Nanobody mutations against a carboxymuconolactone decarboxylase family protein

Target, a carboxymuconolactone decarboxylase family protein from Actinomycetota: MSRLRLLEHDEAPLAARTIYAADGTASALKRSLANAPDILETLLPFLGQIFDEGAVDLTTKELVVVRVSRLNACAYCLASHRPIALESGLPEQHVAAICDERPLDLLPDRERTIVEWVDAYVLDPGGISDELVARVLDHLRDDQLVELAVLIGATALLNHYCTAFDIPAGG

Starting nanobody: QVQLQESGGGLVQAGGSLRLSCAASGNPLVFFRMGWYRQAPGKEREFVAAISSKGKTNYADSVKGRFTISRDNAKNTVYLQMNSLKPEDTAVYYCASIFFDYWGQGTQVTVSS

Here is the predicted structure of the unmutated complex.
Amino acid sequence: MSRLRLLEHDEAPLAARTIYAADGTASALKRSLANAPDILETLLPFLGQIFDEGAVDLTTKELVVVRVSRLNACAYCLASHRPIALESGLPEQHVAAICDERPLDLLPDRERTIVEWVDAYVLDPGGISDELVARVLDHLRDDQLVELAVLIGATALLNHYCTAFDIPAGG
Amino acid sequence: QVQLQESGGGLVQAGGSLRLSCAASGNPLVFFRMGWYRQAPGKEREFVAAISSKGKTNYADSVKGRFTISRDNAKNTVYLQMNSLKPEDTAVYYCASIFFDYWGQGTQVTVSS
């Protein structure tokens, strides 16, 4: 049961009503955010931008989203993004490795290095070594690493929000 | 309110072609990664194709080489060109805004042998 009101279309402020589908439905996440329409208005385009293809390809982004969501134990985000990761072309074996605590040795060097970076960024950002940064930059340009860092933050924002308020999965 | 409206479905003979359209309206913020899914009677909805805001495409193996997804960002419209249609392609086809989980009502495609 959500700890926030999940506003139905007719309960929502007029400014938030544009995010509902024509049949009046919206996901629980969007219905909770409708309580703060000014935040909703700026947050949704940011999320659309950071989750879509950019300097980093979609397959790599979905690997990062799934890994962060696993680290933060967000059932909502895992349910949403596990199928999207597979549809983006991430092999099932790789999804299993990053979600199910299987050995990361199955991943190619680039993807394994990115996961190591993600883990360090999420768990101990002040302790990231110069050596790890150098290894990541062997695989990624500066603009790509910046984009991934912002993606981790956006994913964690949603992980914490959905978990803290018991936002139901689906919808 | 957000609306995704599919069109272009119908009855076609095996080996024929159809072109589906999906027009998005109401909130342009949802027109990022778009996709087509399909559901045959008694089956689970399955992924068909997706296209990113920058035009990168992905296809299910069952349609690869026969179907082409494209988009016109100026018109907020996504297309699915379906060639070499088979009876197995018979389904209701749904347009989706993948990251924001918006769905159209669906359009029926029936491929006769």
């Amino acid at each position: 049961m959500s700890r926030l009101r999940l506003l139905e279309h007719d309960e929502a402020p007029l400014a938030a009503r544009t995010i509902y589908a024509a049949d009046g439905t919206a996901s629980a996440l969007k219905r909770s955010l409708a309580n703060a329409p000014d935040i909703l208005e700026t947050l949704l385009p940011f999320l659309g931008q950071i989750f879509d293809e950019g300097a980093v390809d979609l397959t790599t982004k979905e690997l990062v989203v799934v890994r962060v969501s696993r680290l933060n134990a967000c059932a909502y985000c895992l349910a949403s993004h596990r199928p999207i990761a597979l549809e983006s072309g991430l092999p099932e074996q790789h999804v299993a490795a990053i979600c199910d605590e299987r050995p990361l040795d199955l991943l190619p060097d680039r993807e394994r290095t990115i996961v190591e970076w993600v883990d360090a960024y999420v768990l101990d950002p002040g302790g990231i070594s110069d050596e790890l940064v150098a290894r990541v930059l062997d695989h990624l340009r500066d603009d790509q690493l910046v984009e991934l860092a912002v993606l981790i933050g956006a994913t964690a924002l949603l992980n914490h929000y959905c978990t803290a308020f018991d936002i139901p999965a689906g919808g | 309110q957000v609306q995704l409206q599919e069109s272009g479905g119908g009855l076609v003979q095996a080996g024929g072609s159809l072109r589906l359209s999906c027009a998005a309206s109401g909130n342009p913020l949802v027109f990022f990664r778009m996709g087509w899914y399909r559901q045959a009677p008694g089956k689970e909805r399955e992924f068909v194709a997706a296209i990113s805001s920058k035009g990168k495409t992905n296809y299910a193996d069952s349609v690869k080489g026969r179907f082409t997804i494209s988009r016109d960002n100026a018109k907020n419209t996504v297309y699915l060109q379906m060639n070499s249609l088979k009876p197995e392609d018979t389904a209701v086809y749904y347009c989706a805004s993948i990251f924001f989980d918006y769905w159209g009502q669906g359009t029926q495609v029936t491929v006769s042998s």

The site was largely helical. In the starting model, the nanobody's N-terminus lay along target Tyr20 to Ala22, CDR1 and CDR3 covered target Leu44 to Asp52, CDR2 faced the acidic target pair Asp52 and Glu53, and the framework met target Glu87. Numbering is sequential along each chain and follows no antibody scheme. All structures and binding effects were computed, not measured. Each mutant was made from, and compared with, the template, meaning the best nanobody so far.

The first mutation, p.Leu29Asp, replaced a CDR1 leucine resting on target Pro45. Predicted affinity increased, and the mutant became the template. Aspartate kept the same contact, so the contacts did not explain the gain.

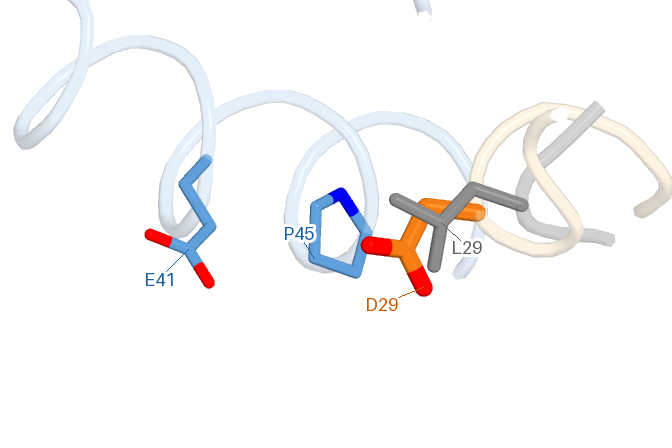
p.Leu29Asp near target Glu41 and Pro45, with the old side chain gray, the new one orange and target residues blue. Here and below, any dashes link polar atoms that lie close in one sampled model; a bond that most other predictions lack is treated as absent in the text.

In p.Asp29His/p.Ser52Arg, that aspartate changed along with a CDR2 serine that grazed target Asp52 and Glu53. The mutant ranked far lower. It could not be placed reliably on the target, leaving the cause unresolved.

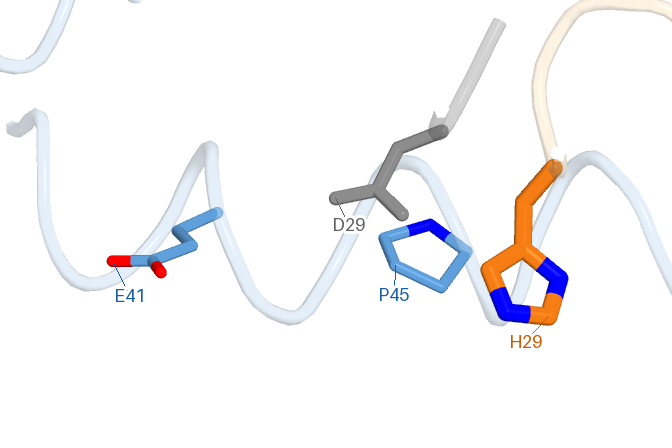
p.Asp29His near target Glu41 and Pro45.

The pair p.Lys54Ser/p.Tyr102Leu replaced a CDR2 lysine that brushed target Gly54 and a CDR3 tyrosine that lay against target Ile19, Ala21 and Lys30, hydrogen-bonding to the Ile19 backbone. Predicted affinity decreased sharply. Serine scarcely reached target Glu53, and leucine retained only target Ala21. Losing the tyrosine's ring and hydroxyl was a plausible cause, though not an isolated one.

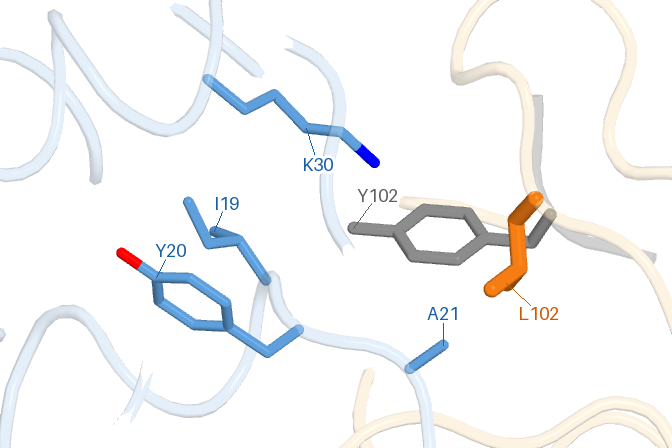
p.Tyr102Leu beside target Ile19, Tyr20, Ala21 and Lys30.

Two rings were removed in p.Phe32Lys/p.Phe99Ile: one in CDR1 touching target Pro45, Gly48, Gln49 and Asp52, the other in CDR3 touching target Phe51, Asp52, His81 and Ile84. The ranking hardly moved. Lysine kept target Gly48 and Asp52, and isoleucine only Phe51. New CDR2 contacts may have offset the losses.

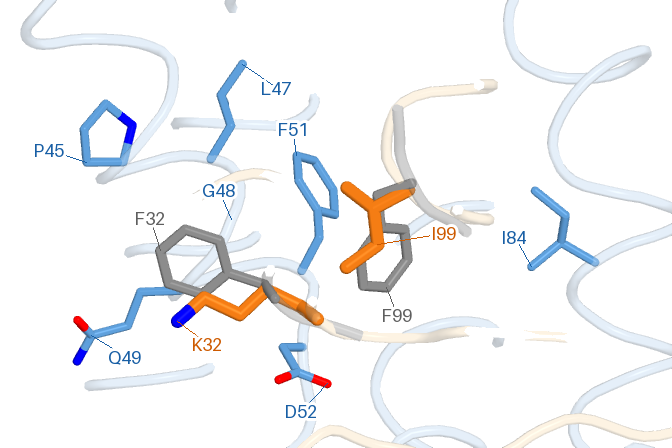
p.Phe32Lys/p.Phe99Ile around target Gly48, Phe51 and Asp52.

The mutation p.Lys56Ser shortened a CDR2 side chain lying against target Glu53. It was computed to be favorable and was carried forward. Serine hydrogen-bonded to that glutamate, and nanobody Asn58 gained a bond to the target Glu87 backbone. A short donor may have seated the loop better than a flexible lysine, despite the lost positive charge.

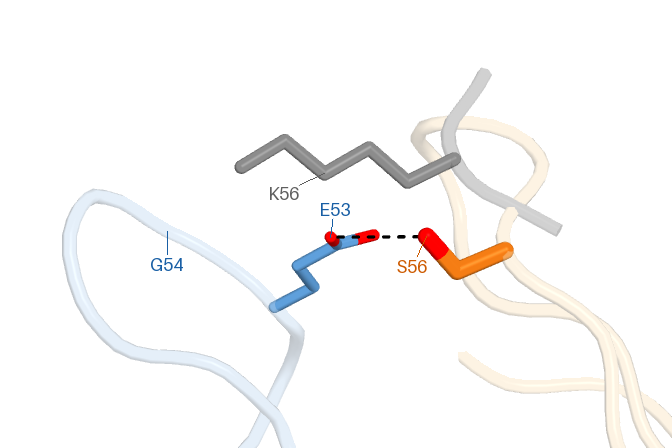
p.Lys56Ser beside target Glu53 and Gly54.

With p.Val30Leu, a CDR1 valine in marginal contact with target Leu44 was enlarged. Predicted affinity was essentially unchanged. Leucine reached target Leu44 and Pro45, but nanobody Asn27 lost its hydrogen bond to target Thr18, perhaps cancelling the benefit.

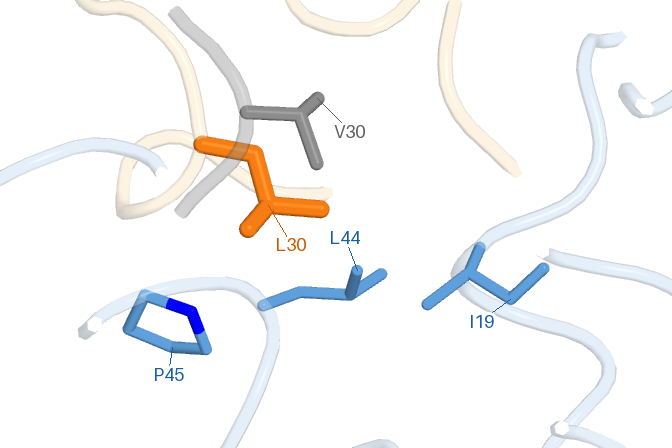
p.Val30Leu near target Ile19, Leu44 and Pro45.

In CDR2, p.Ser52Val/p.Asn58Asp replaced the hydrogen-bond partners of target Glu53 and the target Glu87 backbone, respectively. This was predicted to destabilize the complex greatly, and no dependable pose emerged. Valine lacks a hydroxyl and aspartate brings negative charge toward an acidic surface, so either could have contributed.

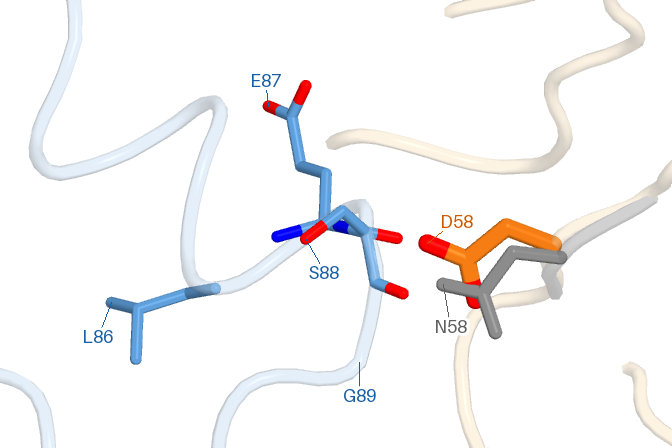
p.Asn58Asp laid onto the template's pose, near target Leu86 to Gly89.

In CDR1, p.Asp29Tyr/p.Phe32Lys changed the aspartate on target Pro45 and the phenylalanine on target Gly48, Gln49 and Asp52. The mutant ranked higher and became the template. Tyrosine covered target Leu44 and Pro45, while lysine lay against target Asp52. Broader nonpolar contact and complementary charge may both have helped, but neither mutation was tried alone.

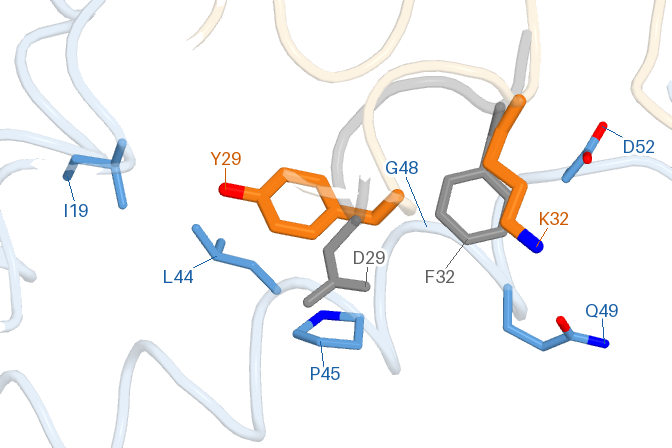
p.Asp29Tyr/p.Phe32Lys around target Leu44, Pro45 and Asp52.

Next, p.Tyr29Phe/p.Phe99Ile altered that tyrosine and the CDR3 ring, which now touched target Leu47, Phe51 and His81. The pair was computed to be neutral. Phenylalanine preserved the tyrosine's contacts, suggesting that the hydroxyl was dispensable, and isoleucine met target Gly48, Phe51 and Asp52.

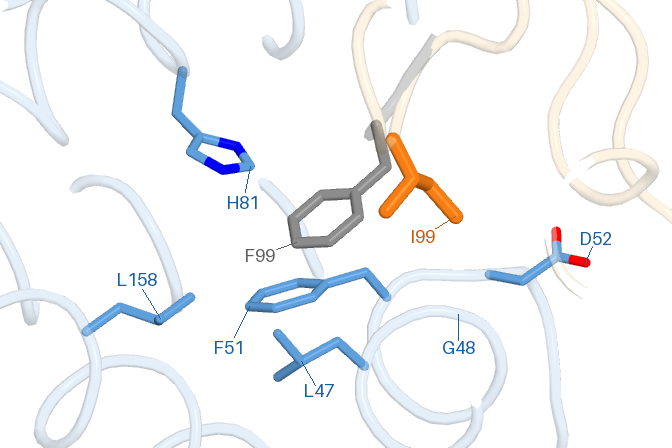
p.Phe99Ile among target Leu47, Gly48, Phe51, Asp52 and His81.

Alone, p.Phe99Ile removed the same ring from target Leu47, Phe51 and His81. The mutant ranked level with the template. Isoleucine again met target Gly48, Phe51 and Asp52, so this patch apparently did not require an aromatic partner.

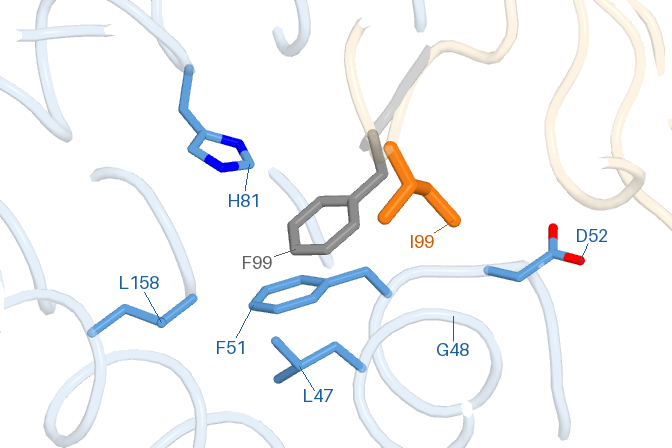
p.Phe99Ile near target Leu47, Phe51, His81 and Leu158.

The single mutation p.Ser52Arg replaced the serine that bonded to target Glu53 and touched target Leu58. It was expected to reduce affinity severely. Arginine formed a salt bridge with target Glu87, but nanobody Tyr37 lost its hold on that glutamate, and nanobody Ser53 lost its backbone bond to target Asp52. The bulky side chain probably disrupted more than it supplied.

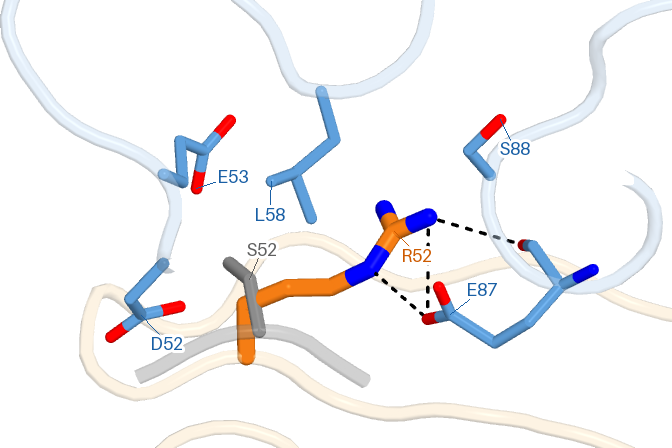
p.Ser52Arg among target Asp52, Glu53, Leu58 and Glu87.

In p.Lys54Arg, the outgoing lysine lay against target Glu53 and Gly54 and bonded to the latter's backbone. Predicted affinity held steady. Arginine reproduced these contacts, as might be expected of another long, basic side chain.

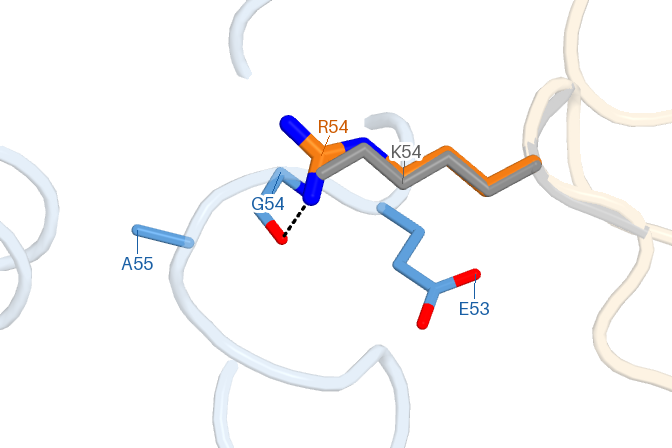
p.Lys54Arg beside target Glu53, Gly54 and Ala55.

The CDR2 threonine replaced in p.Thr57Ala had no persistent contact with the target. The ranking stayed about the same. Alanine made none either, which probably accounted for the tolerance.

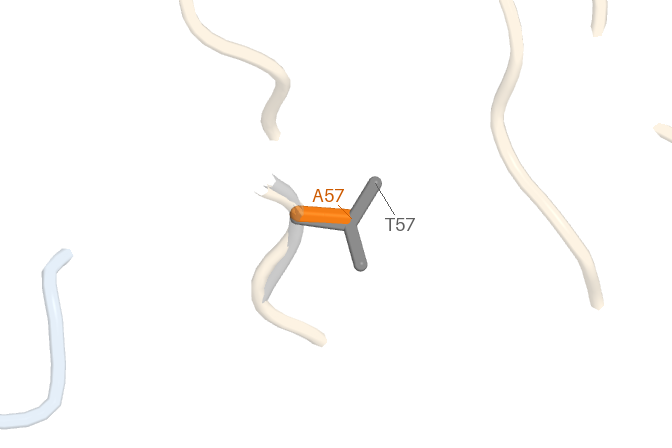
p.Thr57Ala, with no target residue close enough to draw.

With p.Asn58Tyr, a ring replaced the amide that bonded to the target Glu87 backbone and touched target Ser88. The computed effect was negligible. Tyrosine gave up the bond but rested on target Leu58 and Ser88, possibly an even trade.

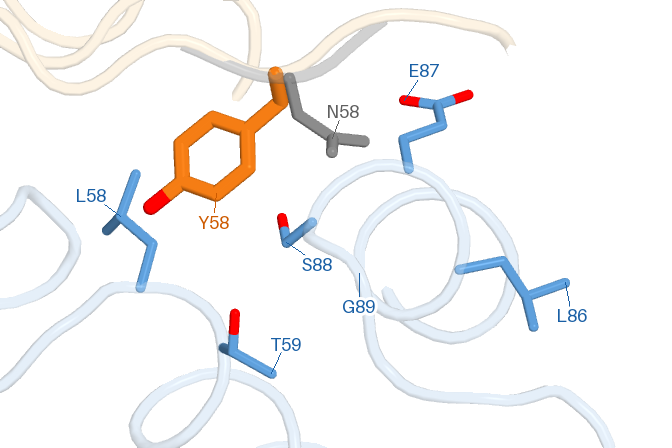
p.Asn58Tyr near target Leu58, Glu87 and Ser88.

The pair p.Ser56Gly/p.Phe100Arg changed a serine bonded to target Glu53 and a CDR3 phenylalanine that covered target Leu44, Leu47 and Gly48 while its backbone bonded to target Lys30. Predicted affinity decreased. Glycine bonded to target Glu53 through its backbone, whereas arginine moved to target Pro83 and Ile84 and formed a salt bridge with Glu87. Vacating the nonpolar patch may have been costly, although a more flexible CDR2 could also have mattered.

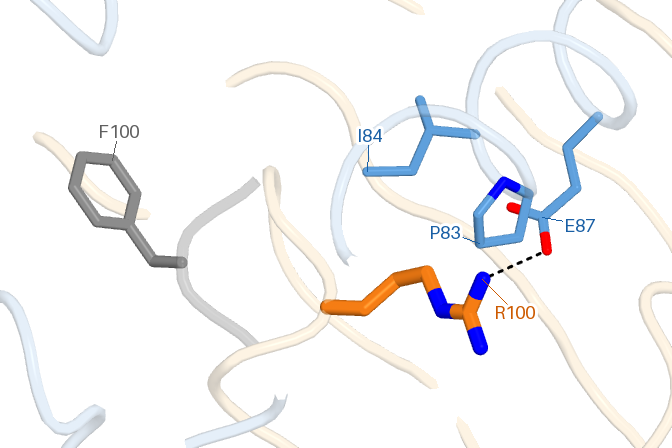
p.Phe100Arg near target Pro83, Ile84 and Glu87, with the template laid onto the new pose.

In p.Phe99Leu, leucine replaced the ring on target Leu47, Phe51 and His81. The mutant ranked alongside the template. Only target Phe51 remained in contact, and since every residue tried here touched it, that contact may have sufficed.

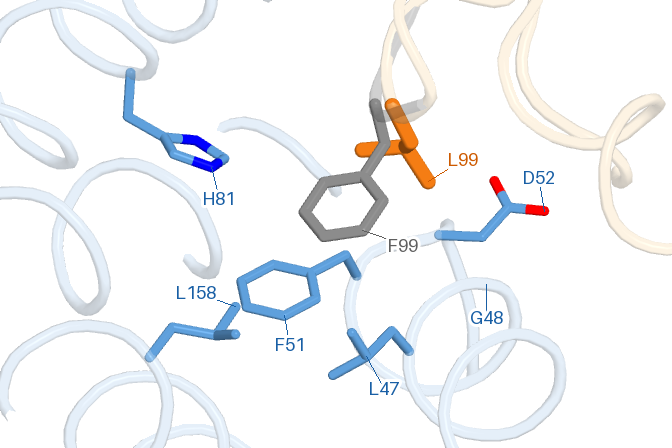
p.Phe99Leu among target Leu47, Phe51 and His81.

The mutant p.Arg33Lys/p.Ser56Gln changed a CDR1 arginine and a serine bonded to target Glu53. On the target, the arginine had formed a salt bridge with Glu62, bonded to the Phe51 backbone and touched Asp52 and Leu58. The pair was computed to be strongly unfavorable. Lysine kept only target Leu58, while glutamine bonded to target Glu53 and Leu58, and nanobody Lys54 lost its bond to target Gly54. Either the lost arginine network or a disturbed CDR2 could have been responsible.

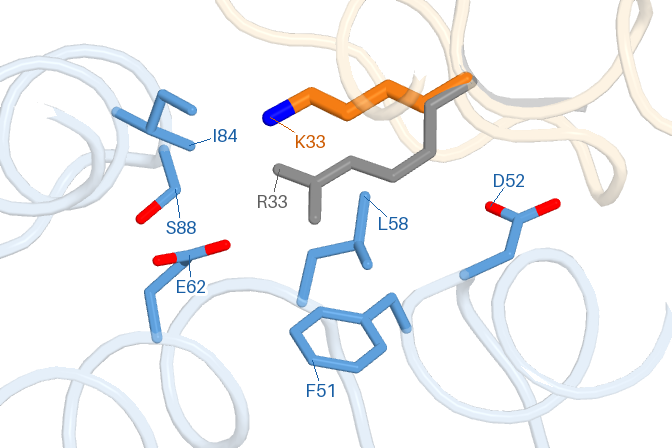
p.Arg33Lys among target Phe51, Asp52, Leu58 and Glu62.

The mutation p.Arg33Phe removed the same arginine, with its bonds to target Phe51 and Glu62. Predicted affinity changed little. Phenylalanine settled against target Leu58, Ile84 and Ser88, suggesting that nonpolar packing could substitute for the polar network.

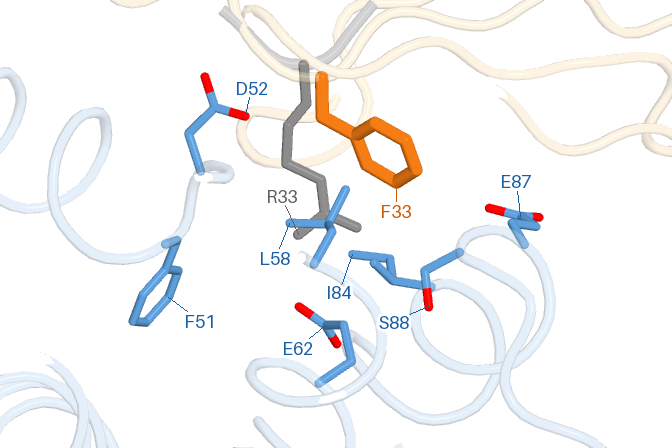
p.Arg33Phe among target Leu58, Glu62, Ile84 and Ser88.

The best design overall carried p.Leu29Tyr/p.Phe32Lys/p.Lys56Ser relative to the start. It ranked far higher than the starting nanobody, and its interface was predicted with confidence.

Final nanobody: QVQLQESGGGLVQAGGSLRLSCAASGNPYVFKRMGWYRQAPGKEREFVAAISSKGSTNYADSVKGRFTISRDNAKNTVYLQMNSLKPEDTAVYYCASIFFDYWGQGTQVTVSS

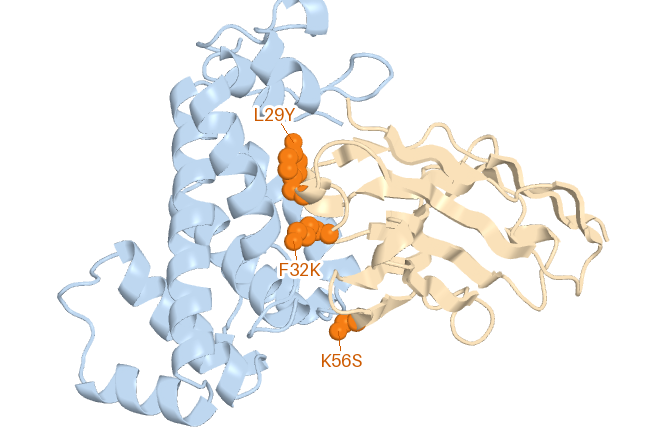
The final complex, with the target pale blue, the nanobody pale orange and the side chains that differ from the start as orange spheres.

Overall, the predictions favored small hydrogen-bonding residues facing target Glu53, namely serines at nanobody positions 52 and 56. They also favored a ring at position 29 over target Leu44 and Pro45, combined with lysine at 32 beside target Asp52. Nanobody Phe100 and Tyr102 appeared worth keeping as aromatic anchors, though each was changed only in a double mutant, and so did the bond from nanobody Tyr37 to target Glu87. On the nanobody, position 99 accepted phenylalanine, isoleucine or leucine, 33 accepted arginine or phenylalanine, and 30, 54, 57 and 58 each tolerated a substitution. The predictions disfavored arginine at 52 most directly, while valine at 52, aspartate at 58, lysine at 33 and glutamine at 56 were suspect only as members of pairs. Although much of the site was acidic, new salt bridges to target Glu87 brought no predicted gain when established contacts were lost with them.